Tuning a nanobody against a bacterial imine deaminase

The target is a bacterial reactive intermediate/imine deaminase. The site is a patch of helices and adjoining loops, where charged side chains surround a tyrosine and a few small residues.

The target sequence is: MSMEEIATTAAPAAIGPYSQGIRAGEFVFFSGQIPLTPDGEVVTGAIEVQTRQVMQNMRAVLEAAGLTTSDVVKTTIYLTDLDDFATVNDVYAGYFDEPAPARACVEVAGLPKGVSIEIEWIAWSGRQK

The starting nanobody is: EVQLVESGGGLVQAGESLRLSCAASGSSSSFIRQGWYRQPPGKQREGVAAIFDDGGTMYAESVKGRFAISKANAKNTVYLQMNSLRPEDTAVYYCKVFQKNKYYWGQGTQVTVSS

The two are predicted to dock like this:
Amino acid sequence: MSMEEIATTAAPAAIGPYSQGIRAGEFVFFSGQIPLTPDGEVVTGAIEVQTRQVMQNMRAVLEAAGLTTSDVVKTTIYLTDLDDFATVNDVYAGYFDEPAPARACVEVAGLPKGVSIEIEWIAWSGRQK
Amino acid sequence: EVQLVESGGGLVQAGESLRLSCAASGSSSSFIRQGWYRQPPGKQREGVAAIFDDGGTMYAESVKGRFAISKANAKNTVYLQMNSLRPEDTAVYYCKVFQKNKYYWGQGTQVTVSS
Repeated sequence: MSMEEIATTAAPAAIGPYSQGIRAGEFVFFSGQIPLTPDGEVVTGAIEVQTRQVMQNMRAVLEAAGLTTSDVVKTTIYLTDLDDFATVNDVYAGYFDEPAPARACVEVAGLPKGVSIEIEWIAWSGRQK
Repeated sequence: EVQLVESGGGLVQAGESLRLSCAASGSSSSFIRQGWYRQPPGKQREGVAAIFDDGGTMYAESVKGRFAISKANAKNTVYLQMNSLRPEDTAVYYCKVFQKNKYYWGQGTQVTVSS
């Protein structure tokens, strides 16, 4: 099994020792996305707006892998405030078809650049082969 | 309560085109995602195309390059332009939207492509 790097300029660049995504066999593992624009600007304001940016970044790196949100099998949502979960969920849910991916959501003490939300996910490419 | 009505289905010959429409009523807000699905005879319903509120689109591999999804927000309508139709595109086509933690489906419109 070889690993293939997934990279795109349509999502925030990897600015450290990580890849935006790694394909290993039929699975693709994606780095967590925070509410940054592709140019690296932090998206501020309501948690809904921040969540939309995270989901747009997700779609961009999925597209670079030749995948869609329908190929996502697991997500993990990190929040600095679980009181935001219902609002995040309303936005998040609109990006997935049935059945939705498996999911965890947890509260954390902090996230990079002081943002309020980060999402990471795993996709499976088995339907496309 | 959101209601979806598909139209534009029919019988066509292989290689021809059809345009499906899905009009939404009962909501004043836009949808994050609007999608088209199809159920071929004797098979499971499958995704065809989706369009997001930012204009981004997704397509099933079997229709890429032949089908185009678009929307007219002022009319609360999503379209599916189907070009170069093949007999295997024969199916009931459904639109689907998600709003406020609930999925809404249209009644479906039949597309039949004869060889």

Each chain is numbered sequentially, without an antibody numbering scheme. All structures and shifts in binding described here come from computation, and none has been measured.

At the start, the nanobody's I32 (CDR1), F52 (CDR2) and F98 (CDR3) together cover the target's V91, A93, G94 and Y95. Its D53 and D54 form salt bridges with target R52 and R59 respectively, while its R33, Y37 and K96 converge on target D97. This design is the first lead, and each variant is built on the current lead and compared with it.

What happens with R33F/F52M/D53E/N101R, spread over all three CDRs? The variant is a poorer predicted binder. In the lead, R33 pairs with target D97 and hydrogen-bonds to the backbone of target Y95, and a phenylalanine side chain can do neither. That is a plausible cost, but the variant cannot be placed reliably on the target, and any of the other changes may contribute.

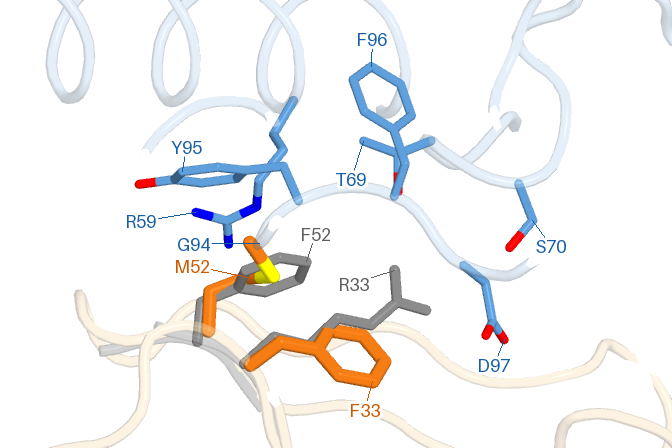
R33F and F52M are overlaid on the lead's pose near target R59, Y95 and D97, with old side chains gray, new ones orange and target residues blue. Only one of the repeated predictions is pictured each time, with dashes for its possible hydrogen bonds; the discussion ignores those that don't recur across predictions.

How does F52Y/F98L fare? It is predicted to impair binding. In the lead, F52 rests against target R59 and Y95, and F98 against target A93 and G94. One ring gains a hydroxyl and the other gives way to a smaller, branched side chain. Either could spoil a close fit, though the modelled complex is too uncertain to say which.

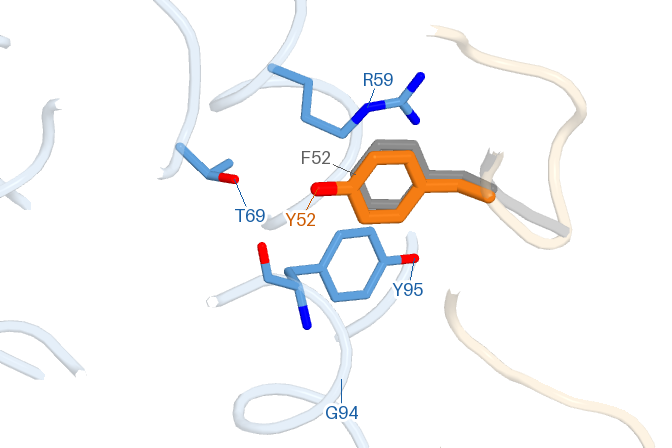
F52Y is overlaid on the lead's pose beside target R59, T69, G94 and Y95.

What about F98K alone, in CDR3? The modelled interaction gets weaker. Target A93 and G94 have little or no side chain, so they offer a shallow surface on which a ring can lie. A flexible, charged lysine probably covers it less well, although there is no dependable structure to confirm this.

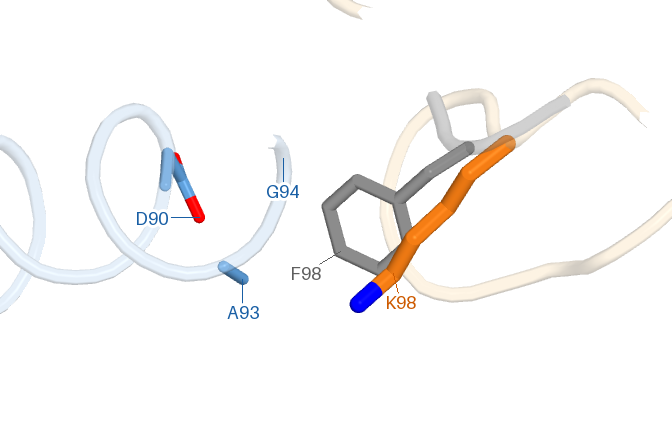
F98K is shown with target D90, A93 and G94.

Where does I32L/D54A/F98Y/Y103L lead? This variant is expected to be a weaker binder, so the starting design remains the current lead. Alanine cannot keep D54's salt bridge to target R59, and leucine lacks the hydroxyl with which Y103 can bond to the backbone of target F96. With the binding geometry unresolved, no single change can be blamed.

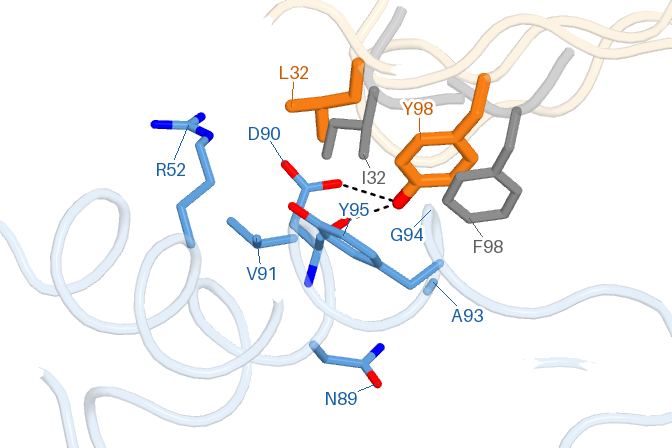
F98Y and I32L are shown near target V91, A93, G94 and Y95.

What does M58E do in CDR2? It is predicted to improve binding, and the variant becomes the current lead. Methionine simply leans on target T68. Glutamate keeps that contact, forms a salt bridge with target R59, and hydrogen-bonds to both the backbone and side chain of target T69. These gains appear to outweigh the hydrogen bonds lost from R33 to target Y95 and from N101 to target D90.

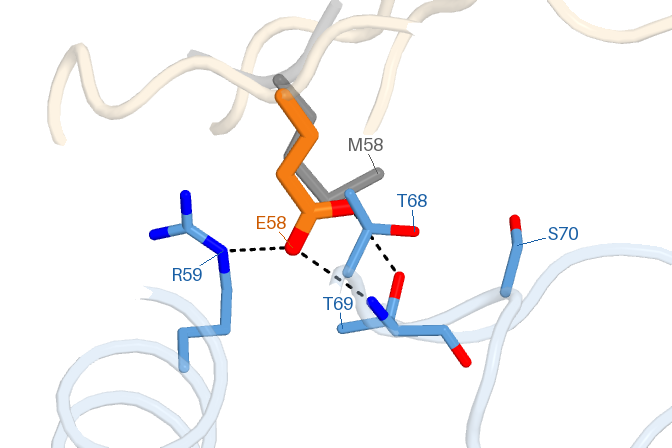
M58E is shown with target R59, T68, T69 and S70.

And F52I, in the same loop? The result is a far poorer predicted binder, with no trustworthy placement on the target. Isoleucine is still hydrophobic, so oiliness alone seems insufficient here. The likely advantage of phenylalanine is its broad, flat face, which suits neighbours such as target R59 and Y95.

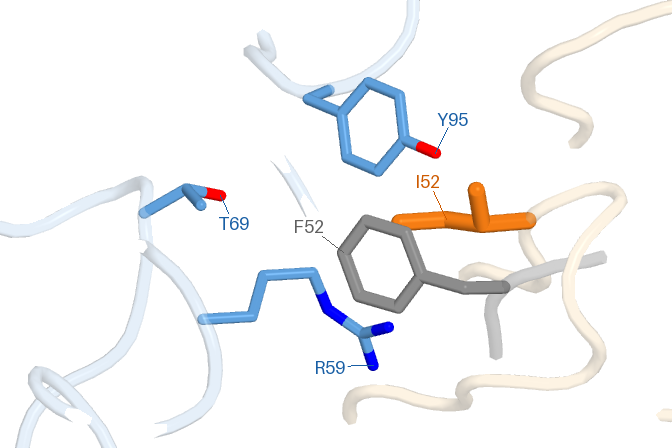
F52I is shown with target R59, T69 and Y95.

What comes of D53I/N101T, in CDR2 and CDR3? Predicted binding is essentially unchanged, and the current lead stays. D53's salt bridge to target R52 gives way to a glancing isoleucine contact, while position 101 only grazes the target before and after. That salt bridge may be dispensable, although new packing between D54 and target Q56 could mask its loss.

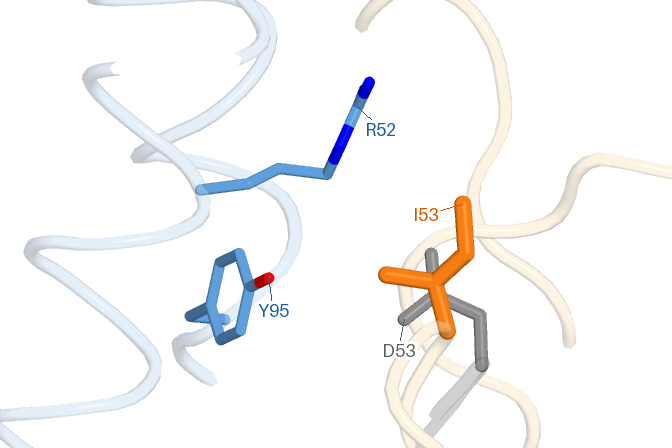
D53I is shown beside target R52 and Y95.

How about T57S/Y103W? This is a better predicted binder, and both changes carry forward. In CDR3, the tyrosine's packing on target E98 is replaced by tryptophan's on target G94, where the absence of a side chain leaves room for a wide ring. In CDR2, position 57 loses its backbone hydrogen bond to target R59, while elsewhere R33 and D53 gain hydrogen bonds to target Y95. The tryptophan is a tempting explanation, but this variant does not separate the two changes.

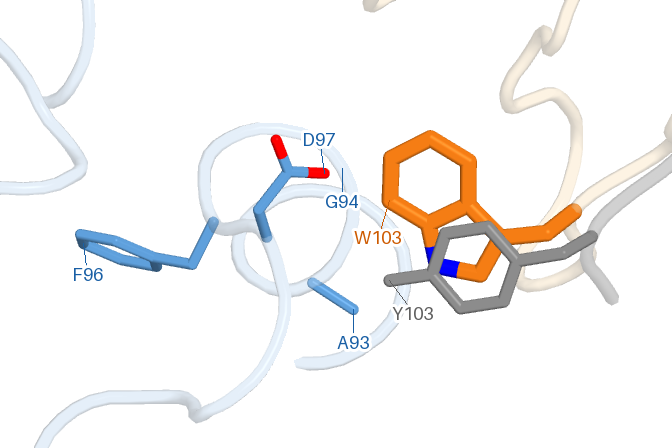
Y103W is shown near target A93, G94, F96 and D97, with the old binder overlaid on the new pose.

What is the effect of I32T/F52L/F98Y/N101A? The modelled interaction gets much weaker. Where I32 sits against target V91, G94 and Y95, the smaller, polar threonine only brushes G94. Y98 keeps target A93 but loses D90 and G94, and A101 makes no lasting contact. L52 retains the phenylalanine's partners, but R33 loses its salt bridge to target D97. Thinner coverage of the helix probably contributes to the decline.

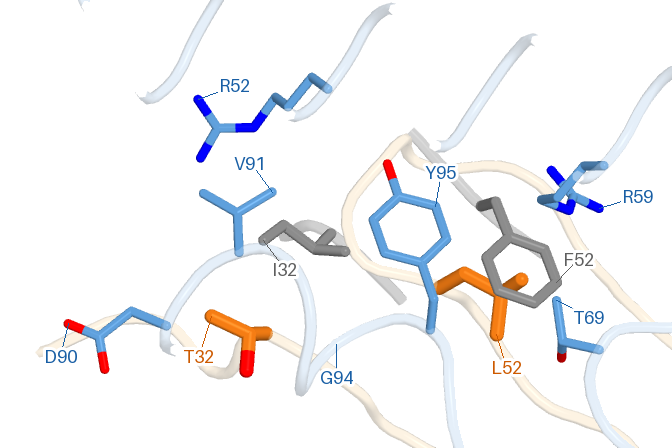
F52L and I32T are shown with target R59, V91, G94 and Y95.

What if the charge at position 58 is reversed, with E58R? This is predicted to impair binding severely. Arginine finds partners of its own, a hydrogen bond to target S70 and a salt bridge to target D97. However, it gives up the glutamate's links to target R59 and T69, and the hydrogen bonds from R33 to target Y95 and from framework Y37 to target D97 disappear. A positive charge seems poorly suited beside target R59, and it may also disturb the network around D97.

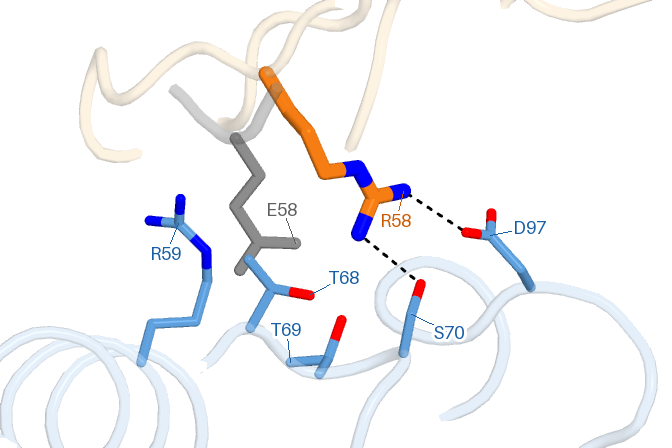
E58R is shown with target R59, T68, T69, S70 and D97.

How does S57D/F98E/N101R/W103S turn out? It is expected to be a much weaker binder. CDR3 loses both rings that lie over target G94, and the new glutamate would sit near the like charge of target D90. Either effect could hurt, but these are inferences from the lead, because the variant settles into no convincing pose.

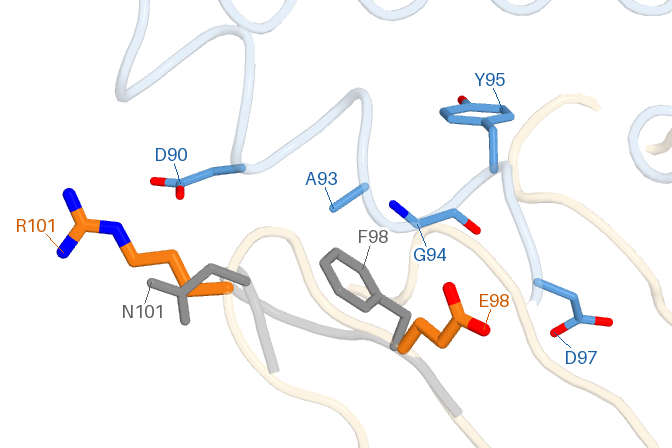
F98E and N101R are overlaid on the lead's pose near target D90, A93 and G94.

What follows from E58L/F98T? This too is a far poorer predicted binder. Leucine touches only target T68, much as the original methionine does, and cannot make the polar bonds to target R59 and T69. Threonine reaches target G94 but leaves D90 and A93, and W103 also slips off target G94. Both loops lose contacts, so the cost may be shared.

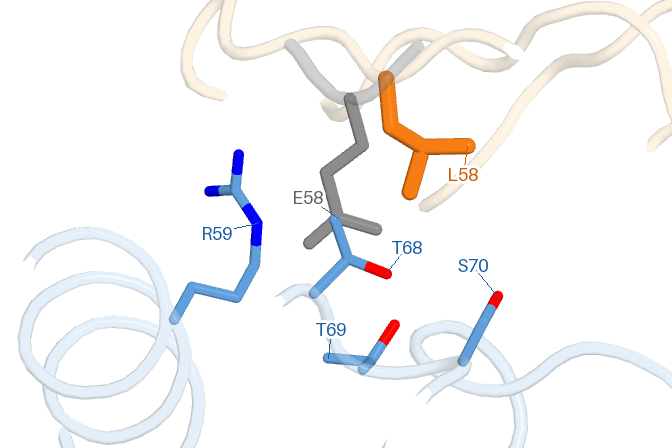
E58L is shown with target R59, T68, T69 and S70.

Does G56K in CDR2 make a difference? It does: the modelled interaction becomes far weaker. Glycine and lysine alike only skim target R59, but nearby E58 loses its packing and hydrogen bonds with target T69. Glycine can adopt backbone shapes that other residues resist, so it may let the loop hold E58 in place. The added positive charge could also draw the glutamate away.

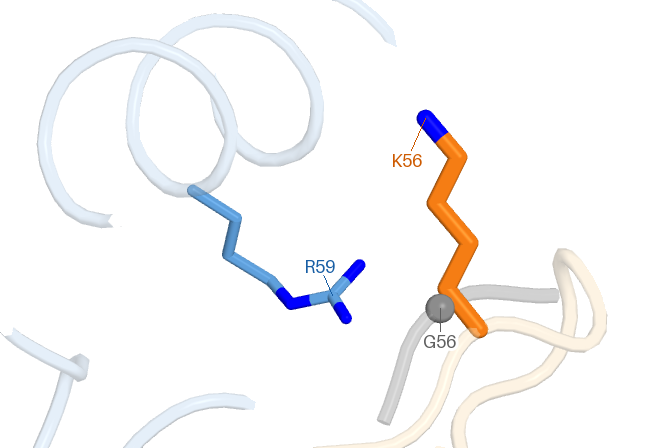
G56K is shown beside target R59.

What does I32L do on its own in CDR1? It gives a better predicted binder, which becomes the current lead. Leucine stays against target G94 and Y95 but leaves V91, and D53's hydrogen bond to target Y95 is among the losses elsewhere. The contacts therefore do not explain the gain. The same change appears in an earlier variant with weaker predicted binding, a reminder that a group's outcome says little about each member.

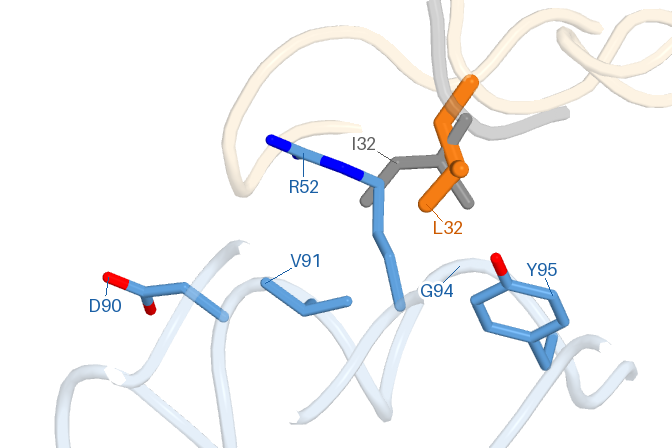
I32L is shown with target R52, V91, G94 and Y95.

And D54T/F98L/K100H/N101H, across CDR2 and CDR3? The combination is predicted to impair binding sharply. T54 trades the salt bridge with target R59 for packing on target R52, L98 keeps target A93 but loses G94, and H100 has no stable partner. W103 also leaves target G94, and R33 loses its salt bridge to target D97. New contacts, including a hydrogen bond from H101 to target D90, apparently fail to compensate.

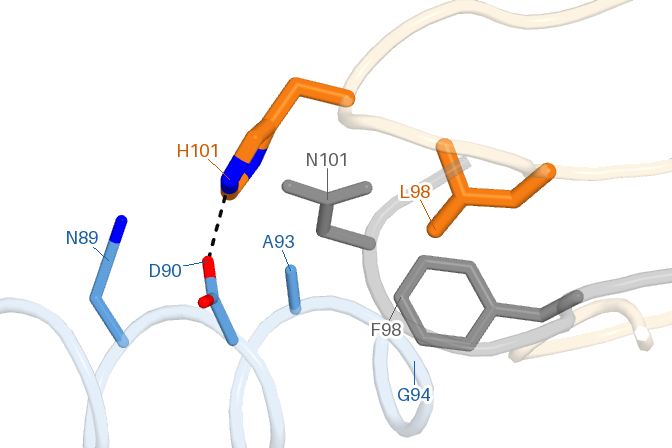
F98L and N101H are shown with target N89, D90, A93 and G94.

What happens with S30T/S57T/Y59K/N101G? The variant is expected to be a stronger binder and takes over as the current lead. Restoring T57 brings back its backbone hydrogen bond to target R59, and E58 now packs against that arginine, although D54 loses its salt bridge to it. G101 largely lets go of target D90, which F98 now contacts. Position 30 remains without a steady partner, and position 59 still only grazes target T68. A better fit around target R59 is plausible, but no change is tested alone.

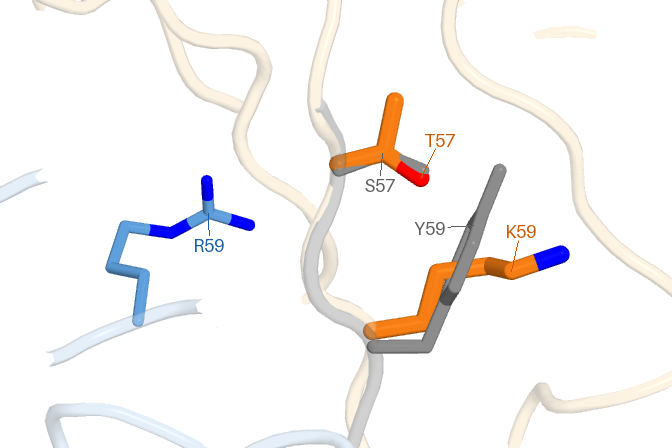
S57T and Y59K are shown with target R59.

That variant is the best design overall, and a far better predicted binder than the start. It carries S30T/I32L/M58E/Y59K/N101G/Y103W, with position 57 back at its original threonine. Its interface is modelled with confidence, and in this final model L32 reaches target R52 and V91 as well as G94 and Y95.

The final sequence is: EVQLVESGGGLVQAGESLRLSCAASGSSSTFLRQGWYRQPPGKQREGVAAIFDDGGTEKAESVKGRFAISKANAKNTVYLQMNSLRPEDTAVYYCKVFQKGKWYWGQGTQVTVSS

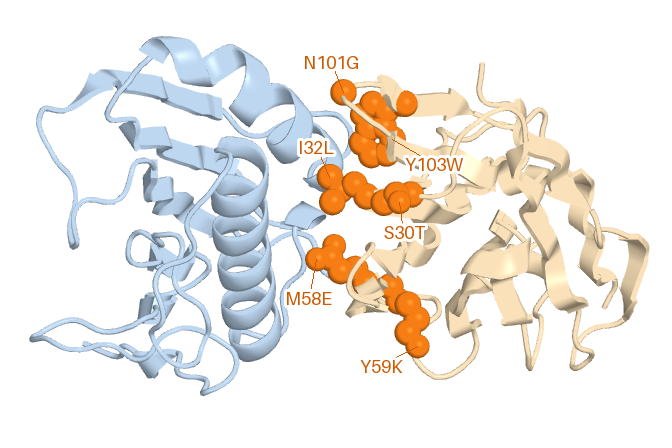
The whole final complex is shown with the target pale blue, the binder pale orange and the side chains that differ from the start as orange spheres.

For this target, the predictions favor a binder that combines well-placed charges with nonpolar cover over the helix around target G94. The clearest polar preference is glutamate at binder position 58, facing target R59 and T69, with glycine kept at 56. The binder's R33 and Y37 hold target D97 in the final model, though neither is tested alone. For the cover, the predictions favor phenylalanine at 52 against target R59 and Y95, phenylalanine at 98 over target A93 and G94, and leucine at 32. Tryptophan at 103 fits the same pattern on less direct evidence, while binder positions 53 and 101 look more tolerant.

The predictions argue against a positive charge at binder positions 56, 58 or 98, and against replacing either phenylalanine, since every variant that does so is a poorer predicted binder. They also caution against judging a change by its new contacts alone, because a fresh salt bridge can come at the expense of the interactions around it.